Minibinder design against a glycine cleavage system H protein

The target was the glycine cleavage system H protein from Actinomycetota, possibly a single domain of it. All structures and binding effects described here were inferred by computation, not observed.

Target sequence: MTTPLELGGYEIRLDRRYHPDTHLWVQEVGDGRVRVGFDALTADTYGALAQLVMSPAGSAVGRGDEFGSLEAAKFVGPLTAPVSGVIAAVNAEVLADPETVLRDPYGHGWLAEFTVADGVGDLLEGEAAREWFADEVAAYRDKGLVAE

Starting binder, 71 residues: SDEQAPFLLRMFLNQYGLYEKFSEEQKELIERFSKEDVREVFEVWREAAGLSPEERQEAIREFIQRKLESQ

The predicted pose of the binder on its target:
């Protein structure tokens, strides 16, 4: 792959799955573990994070359970788990420097890894993820949350 | 801005899966919330930080319900 896939000016990576309500990507990283982070649209929408808190490694979570919280200039809210399992790691780099989420949401800006208990569920992938993401970019632009 | 505020609230409610639980009529009214209405919801959430996640969600739902009923 020599050119990143962009939809409406925002990169999407189709090597992973997406939880549509939270805009969290979920990437299998081997040995029953998944890595989780925000997509580029959501990272740009939040902008600079003033605070990012996550539950420590070892914490058990069910899908939809809070595993952290964040605060940005225009938004506050929980981080809720897109899978059931146990937190295997949290990204010390983003805890120390939350701007990393904005700079590299698909790489160094990952949030946490989970050891998955019940599989990855019916998360979006492939063409469904592409179509969903394109619709979301259009909707966010229509409401003025991100620049044209 | 006041036009963006209801969308930010929808994003927040989506993190909890709460937005889908409102009726279509209620969602239309939520779209008319002012920037101040949305700021108040976020403040309720911040003030509830010592409560369980379930109690925080209930506080949010109740606050929004009261605003909808006052419309």
């Amino acid at each position: 792959m020599t050119t990143p896939l962009e939809l409406g000016g925002y990169e999407i990576r189709l090597d992973r799955r997406y939880h549509p309500d939270t805009h969290l990507w979920v990437q299998e990283v081997g040995d029953g573990r998944v890595r989780v982070g925000f997509d580029a649209l959501t990272a740009d929408t939040y902008g600079a994070l003033a605070q990012l808190v996550m539950s420590p490694a070892g914490s058990a979570v069910g899908r939809g359970d809070e595993f952290g919280s964040l605060e940005a200039a225009k938004f506050v809210g929980p981080l809720t788990a897109p899978v059931s399992g146990v937190i295997a790691a949290v990204n010390a780099e983003v805890l120390a420097d939350p701007e990393t989420v904005l700079r590299d949401p698909y790489g160094h800006g990952w949030l946490a890894e989970f050891t998955v208990a019940d599989g990855v569920g019916d998360l979006l992938e492939g063409e469904a993820a592409r179509e969903w993401f394109a619709d979301e970019v259009a909707a966010y632009r229509d409401k003025g949350l991100v620049a044209e | 801005s006041d036009e963006q505020a209801p969308f930010l609230l929808r994003m927040f409610l989506n993190q909890y899966g709460l937005y889908e639980k409102f009726s279509e009529e209620q969602k239309e009214l939520i779209e008319r919330f002012s920037k101040e209405d949305v700021r108040e919801v976020f403040e309720v959430w911040r003030e509830a930080a010592g409560l369980s996640p379930e109690e925080r969600q209930e506080a949010i739902r109740e606050f929004i319900q009261r605003k909808l009923e006052s419309q």

The starting design sat mainly on its first and third helices. Along helix 1, binder Gln4, Phe7, Leu8 and Met11 covered the region around target Tyr140 and Leu145, while binder Phe12 lay along the target strand from Phe75 to Pro78. Binder Gln15 reached target Thr22 and Thr80, and binder Tyr16 hydrogen-bonded to target Glu66. From helix 3, binder Phe42 and Trp45 rested on target Val76, and binder Arg46 formed a salt bridge with target Glu71.

Each candidate carried replacements in the binder and was compared with the reference, the best design up to that point.

Candidate 1. With Phe12 to Met and Trp45 to Tyr in place, the binder was predicted to outbind the starting design. Met12 kept only target Phe75 of the four strand residues that Phe12 had covered. Tyr45 retained the packing on target Val76, Gly77 and Pro78 and added hydrogen bonds to Ser69 and the Gly77 backbone. Two smaller side chains may have fitted the strand more comfortably. This became the reference.

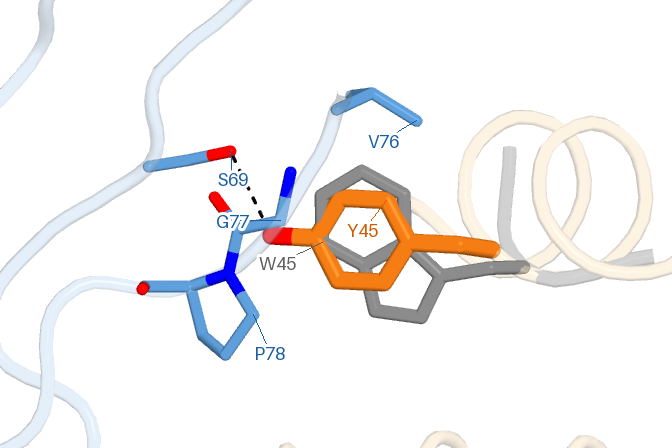
Trp45 to Tyr beside target Ser69, Val76, Gly77 and Pro78, with the old side chain gray, the new one orange and target residues blue. Throughout, dashed lines are the polar contacts of just the one model drawn; some don't hold up in repeat predictions, and the text doesn't count them.

Candidate 2. The variant with Gln15 to Leu and Tyr16 to Met was assessed against the reference, and its predicted binding was better. Leu15 gave up side-chain hydrogen bonds to target Thr22 and Thr80, kept the backbone bond to Thr80, and added packing on Phe75. Met16 lost target Glu66 but stayed on Pro78. Nonpolar cover for this patch plausibly outweighed the lost bonds. Both replacements were carried forward.

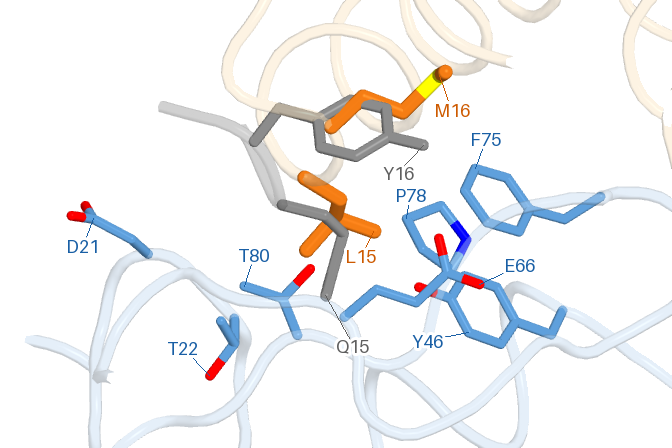
Gln15 to Leu and Tyr16 to Met near target Thr22, Glu66, Phe75, Pro78 and Thr80.

Candidate 3. For Glu3 to Gln with Met12 to Lys, predicted affinity was far lower than the reference's. No reliable bound structure emerged. Glu3 had only grazed target Lys143, whereas Met12 had rested on target Phe75 and Val76, so a charge on that nonpolar surface was the likelier problem.

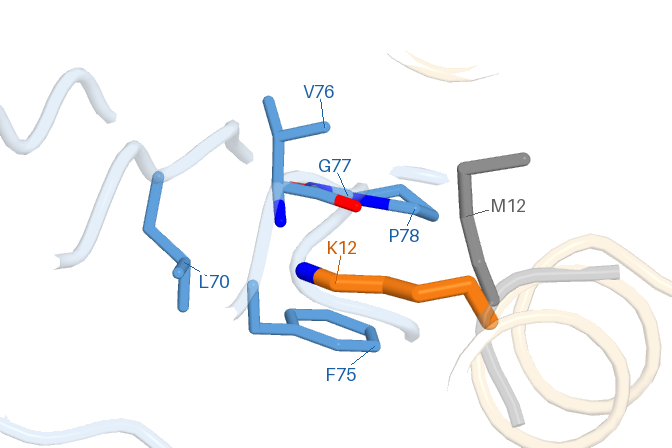
Met12 to Lys, laid onto the earlier design's pose, near target Phe75, Val76 and Pro78.

Candidate 4. With Leu8 to Trp and Arg46 to Asn, modelled binding weakened sharply. Trp8 kept the leucine's contacts with target Lys74, Phe75 and Leu145 and also reached Thr45 and Tyr46. Asn46 lost the salt bridge to target Glu71 and scarcely reached Val76. The wider reach of the indole did not rescue the pair, and either replacement could have been responsible.

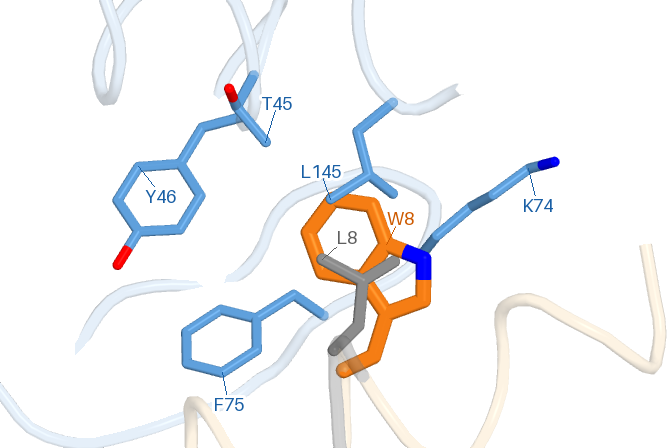
Leu8 to Trp among target Thr45, Tyr46, Lys74, Phe75 and Leu145.

Candidate 5. Once Leu8 to Ile and Met12 to Ala were introduced, the binder was expected to hold the target much more loosely. Ile8 kept only target Leu145, and Ala12 lost target Val76. Both hydrogen bonds from binder Tyr45 also disappeared. Branching near the backbone at one position and shortening at the other probably left the strand poorly covered.

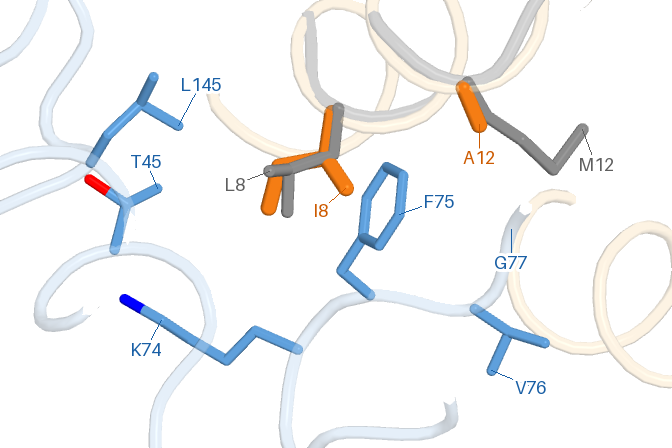
Leu8 to Ile and Met12 to Ala near target Lys74, Phe75, Val76 and Leu145.

Candidate 6. Leu8 to Val with Met11 to Trp looked, by computation, like a large downgrade. Val8 only brushed the three target residues that leucine had packed against. Trp11 left target Tyr140 for Asp21, Thr22, His23 and Phe75, and hydrogen-bonded to target Tyr46. Binder Tyr45 again lost its hydrogen bonds, suggesting that the altered helix 1 seated the whole binder differently.

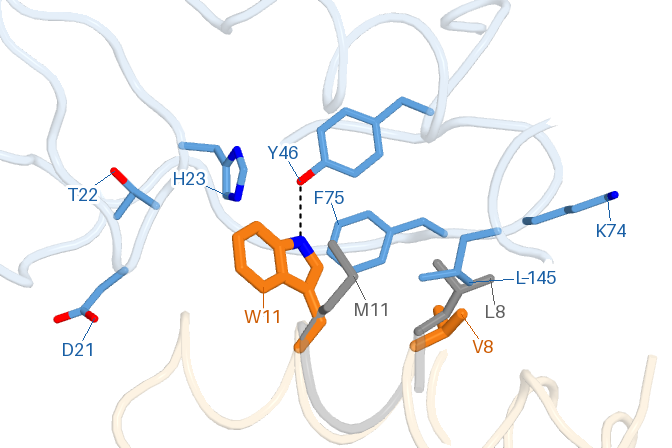
Leu8 to Val and Met11 to Trp near target Thr22, His23, Tyr46, Phe75 and Leu145.

Candidate 7. With Phe42 to Pro and Tyr45 to Phe, the binder was predicted to underperform the reference badly. Pro42 still touched target Val76, and Phe45 kept the ring packing without the hydrogen bonds. Proline cannot donate a backbone hydrogen bond and may have distorted helix 3, although this pair could not separate that cost from the missing hydroxyl.

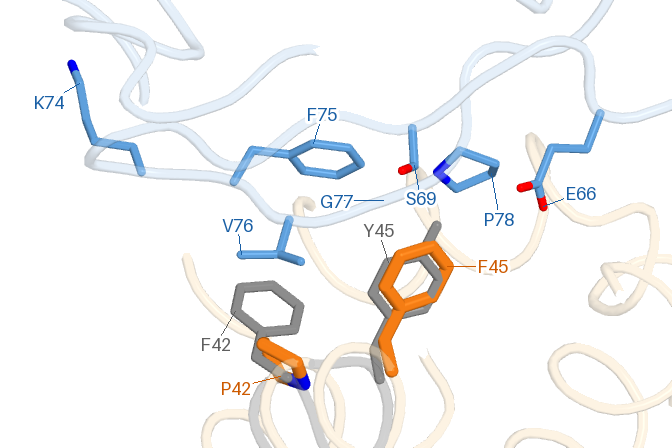
Phe42 to Pro and Tyr45 to Phe near target Ser69, Phe75, Val76 and Pro78.

Candidate 8. The variant with Tyr45 to Phe and Leu68 to Ile was judged about equivalent to the reference in predicted binding. Binder position 68 made no lasting target contact either way. Phe45 lost both hydrogen bonds but packed on target Ser69, Val76, Gly77 and Pro78. The ring therefore seemed to matter more than its hydroxyl, which pointed to proline in candidate 7. The reference was unchanged.

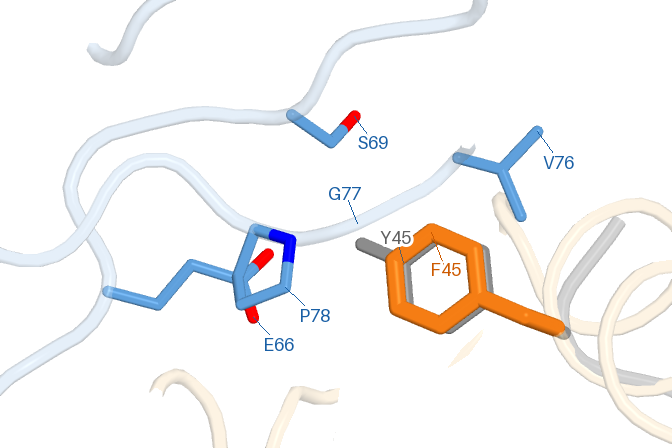
Tyr45 to Phe against target Ser69, Val76, Gly77 and Pro78.

Candidate 9. With Met12 to Phe and Leu15 to Gln, computed affinity was much lower. Both were returns to starting residues. Phe12 again spanned target Phe75 to Pro78, and Gln15 kept the leucine's contacts while hydrogen-bonding to target Tyr46. Binder Tyr45 switched its hydrogen bonding to target Glu66. Crowding by the ring and a polar amide on a nonpolar patch may both have contributed.

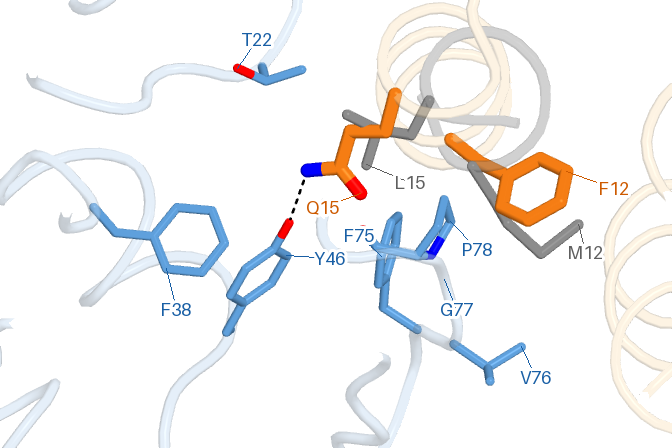
Met12 to Phe and Leu15 to Gln near target Thr22, Tyr46, Phe75 and Pro78.

Candidate 10. With Phe42 to Met and Tyr45 to Trp, predicted binding fell steeply. The model could not place the binder with confidence. Both original rings had rested on target Val76. Tryptophan had been compatible with the starting pose, so losing the Phe42 ring, or combining the two replacements, may have been the difficulty.

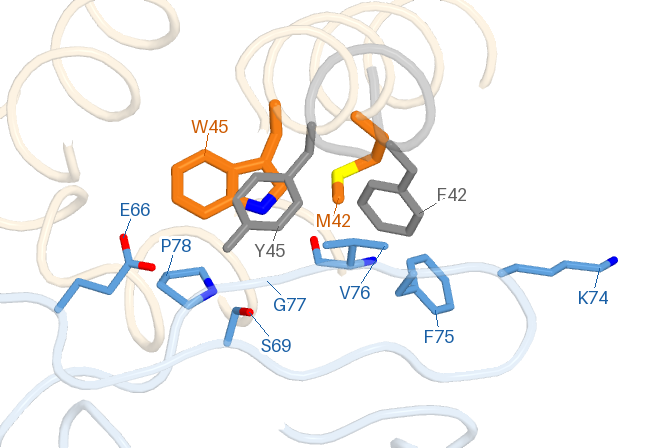
Phe42 to Met and Tyr45 to Trp near target Ser69, Phe75, Val76 and Pro78.

Candidate 11. After Leu8 to Ile and Leu15 to Val, the binder was modelled as binding far more loosely. Ile8 lost target Lys74 and Phe75, and Val15 lost target Thr22 and Phe75. The Tyr45 hydrogen bonds went too. Both replacements were nonpolar, so the loss suggested that leucine's shape and reach toward target Phe75 mattered as well.

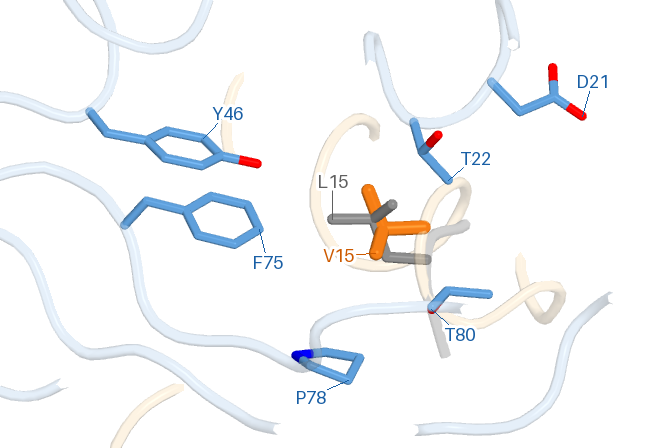
Leu15 to Val near target Thr22, Phe75, Pro78 and Thr80.

Candidate 12. Met12 to Phe with Tyr45 to Phe came out of the calculation as a downgrade. Both rings packed on target Val76, Gly77 and Pro78, and binder Met11 moved from target Tyr140 to Phe75. Since Phe45 had been tolerated in candidate 8, Phe12 was the likelier cost, perhaps because it competed for the same surface.

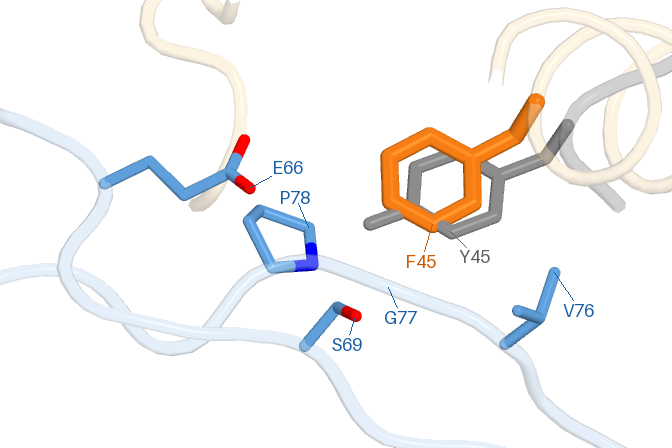
Tyr45 to Phe near target Glu66, Ser69, Val76 and Pro78.

Candidate 13. With Met11 to Gln and Arg46 to Met, the binder was predicted to outbind the reference. Position 11 exchanged target Tyr140 for Phe75, which binder Phe42 now also touched. Met46 traded the salt bridge for packing on target Glu71 and Val76. An exposed salt bridge often contributes little, and methionine may have offered better cover for Val76 than either arginine or the short asparagine of candidate 4. Neither replacement could be credited alone, and both entered the reference.

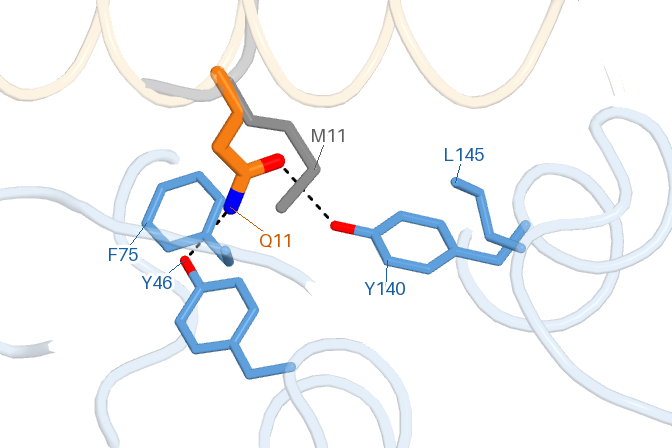
Met11 to Gln near target Tyr46, Phe75, Tyr140 and Leu145.

Candidate 14. The variant with Leu15 to Phe and Met16 to Ala was judged far worse in modelled binding. Phe15 packed on the same target residues as leucine but lost the backbone hydrogen bond to target Thr80. Ala16 hardly reached target Pro78. The larger ring may have held the helix away just as its neighbour lost grip.

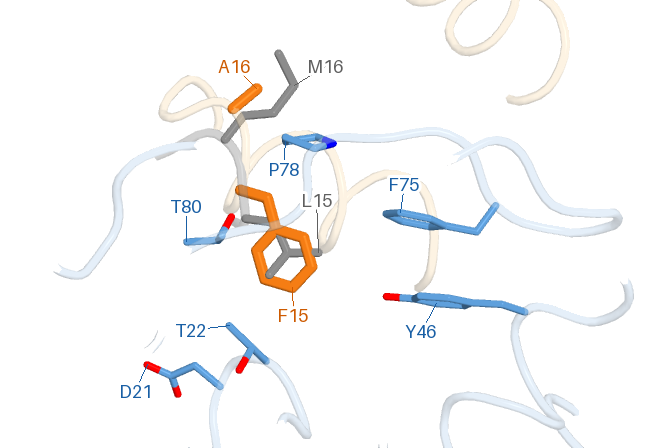
Leu15 to Phe and Met16 to Ala near target Thr22, Phe75, Pro78 and Thr80.

Candidate 15. For Leu15 to Lys with Tyr45 to His, expected affinity was far lower. No dependable pose was found. Both original side chains had covered target Pro78, and a charged chain and a smaller, polar ring were probably poor substitutes on that surface.

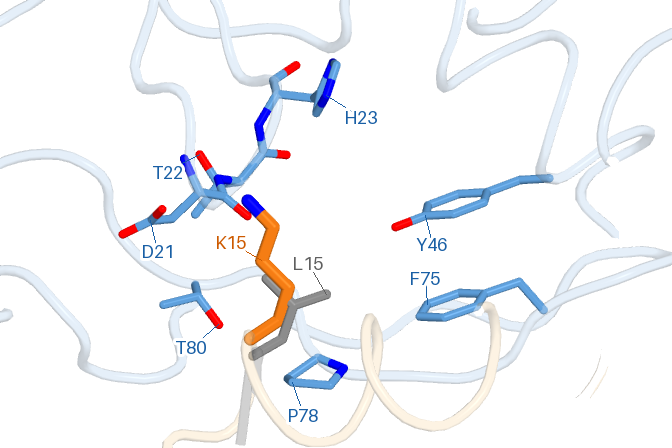
Leu15 to Lys, laid onto the earlier design's pose, near target Thr22, Phe75, Pro78 and Thr80.

Candidate 16. With Ser1 to Asp and Leu15 to Ser, computed binding weakened greatly. Position 1 lost only a glancing contact with target Lys143. Ser15 kept target Pro78 and the backbone bond to Thr80 but lost Thr22 and Phe75. Binder Gln11 and Phe42 also left target Phe75, so uncovering that ring was the probable cause.

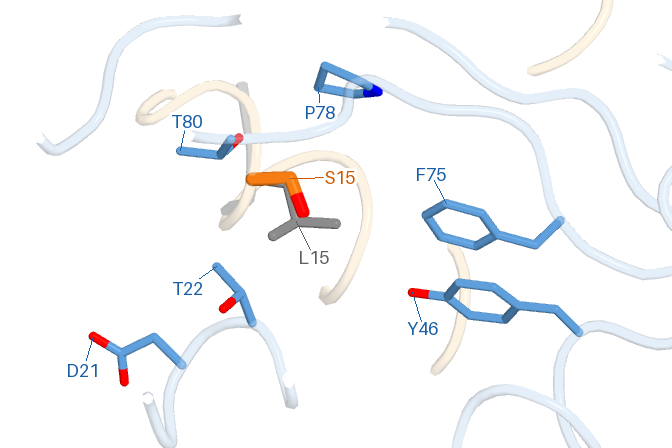
Leu15 to Ser near target Thr22, Phe75, Pro78 and Thr80.

Candidate 17. Once Met46 to Gln and Arg56 to Gln were made, the binder was predicted to bind much more weakly. Its placement was uncertain. In the reference, Met46 had packed on target Glu71 and Val76, and Arg56 in helix 4 had formed a salt bridge with target Glu66. Glutamine offered neither the nonpolar tip nor the charge.

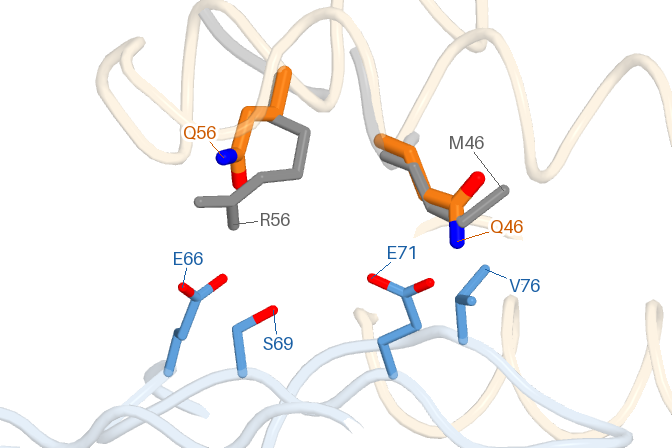
Met46 to Gln and Arg56 to Gln, laid onto the earlier design's pose, near target Glu66, Glu71 and Val76.

Candidate 18. Tyr45 to Phe with Arg56 to Glu was computed to be a severe downgrade. No trustworthy complex resulted. Phe45 had been tolerated earlier, so suspicion fell on Glu56, which would replace the salt bridge to target Glu66 with repulsion between like charges.

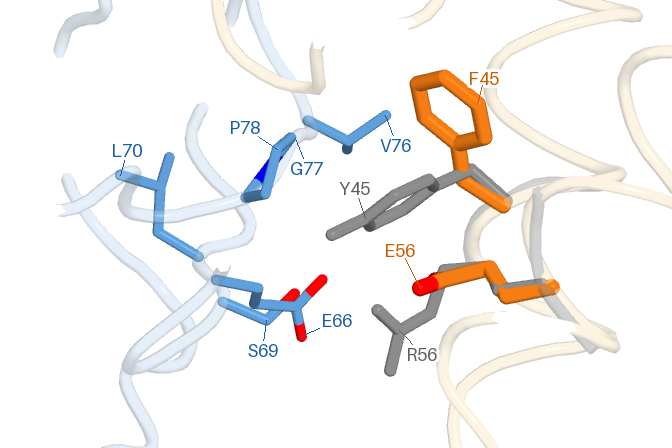
Tyr45 to Phe and Arg56 to Glu, laid onto the earlier design's pose, near target Glu66, Ser69 and Pro78.

Candidate 19. With Gln11 to Gly and Arg56 to Gln, the binder was predicted to fall far short of the reference. Again no pose was convincing. Glycine removed the side chain that had touched target Phe75 and could have loosened helix 1, while Gln56 removed the charge facing target Glu66. Arg56 was never replaced alone, so its importance remained an inference.

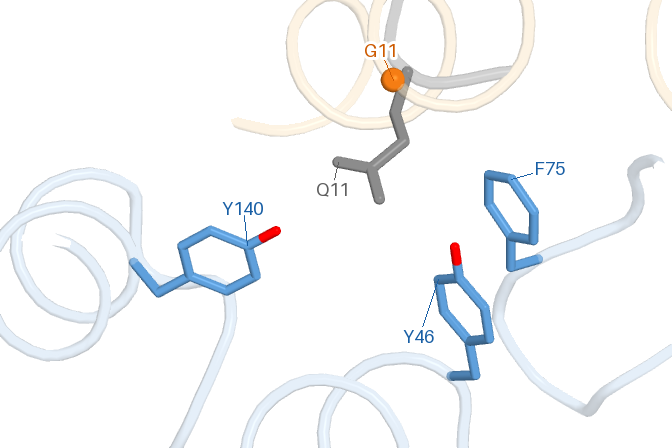
Gln11 to Gly, laid onto the earlier design's pose, near target Tyr46, Phe75 and Tyr140.

The best design was candidate 13, which had a confidently modelled interface and was predicted to bind far better than the start. It carried Met11 to Gln, Phe12 to Met, Gln15 to Leu, Tyr16 to Met, Trp45 to Tyr and Arg46 to Met.

Final sequence: SDEQAPFLLRQMLNLMGLYEKFSEEQKELIERFSKEDVREVFEVYMEAAGLSPEERQEAIREFIQRKLESQ

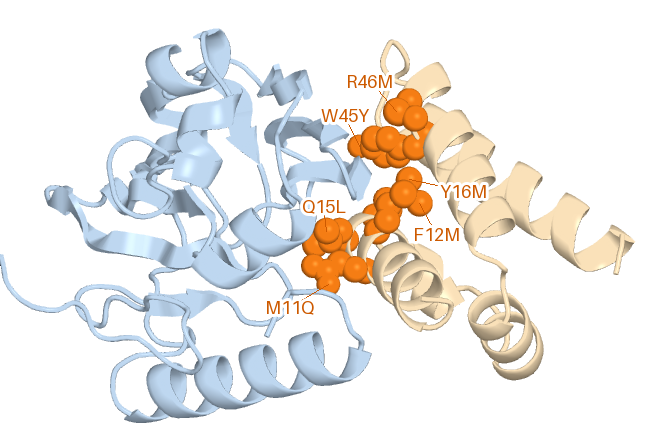
The final complex, with the target pale blue, the binder pale orange and side chains that differ from the start shown as orange spheres.

The predictions favored close, mostly nonpolar cover of the target strand from Phe75 to Pro78. On binder helix 1, that meant leucine at 8 and 15, methionine at 12 and 16, and glutamine at 11, with the backbone at 15 hydrogen-bonded to target Thr80. On helix 3, they favored Phe42 and Met46 around target Val76 and a six-membered ring at 45, whose hydroxyl appeared optional. Binder Arg56 opposite target Glu66 seemed worth keeping. Binder Gln4 and Phe7 held the region around target Leu145 but were never varied.

The predictions disfavored isoleucine, valine or tryptophan at binder position 8, and smaller, polar or aromatic substitutes at 12 and 15. They also argued against lysine over the strand, proline or glycine in the contacting helices, and a negative charge facing target Glu66. Because replacements came in pairs, these preferences were inferred from combinations, in which extra contacts or hydrogen bonds did not reliably improve predicted binding.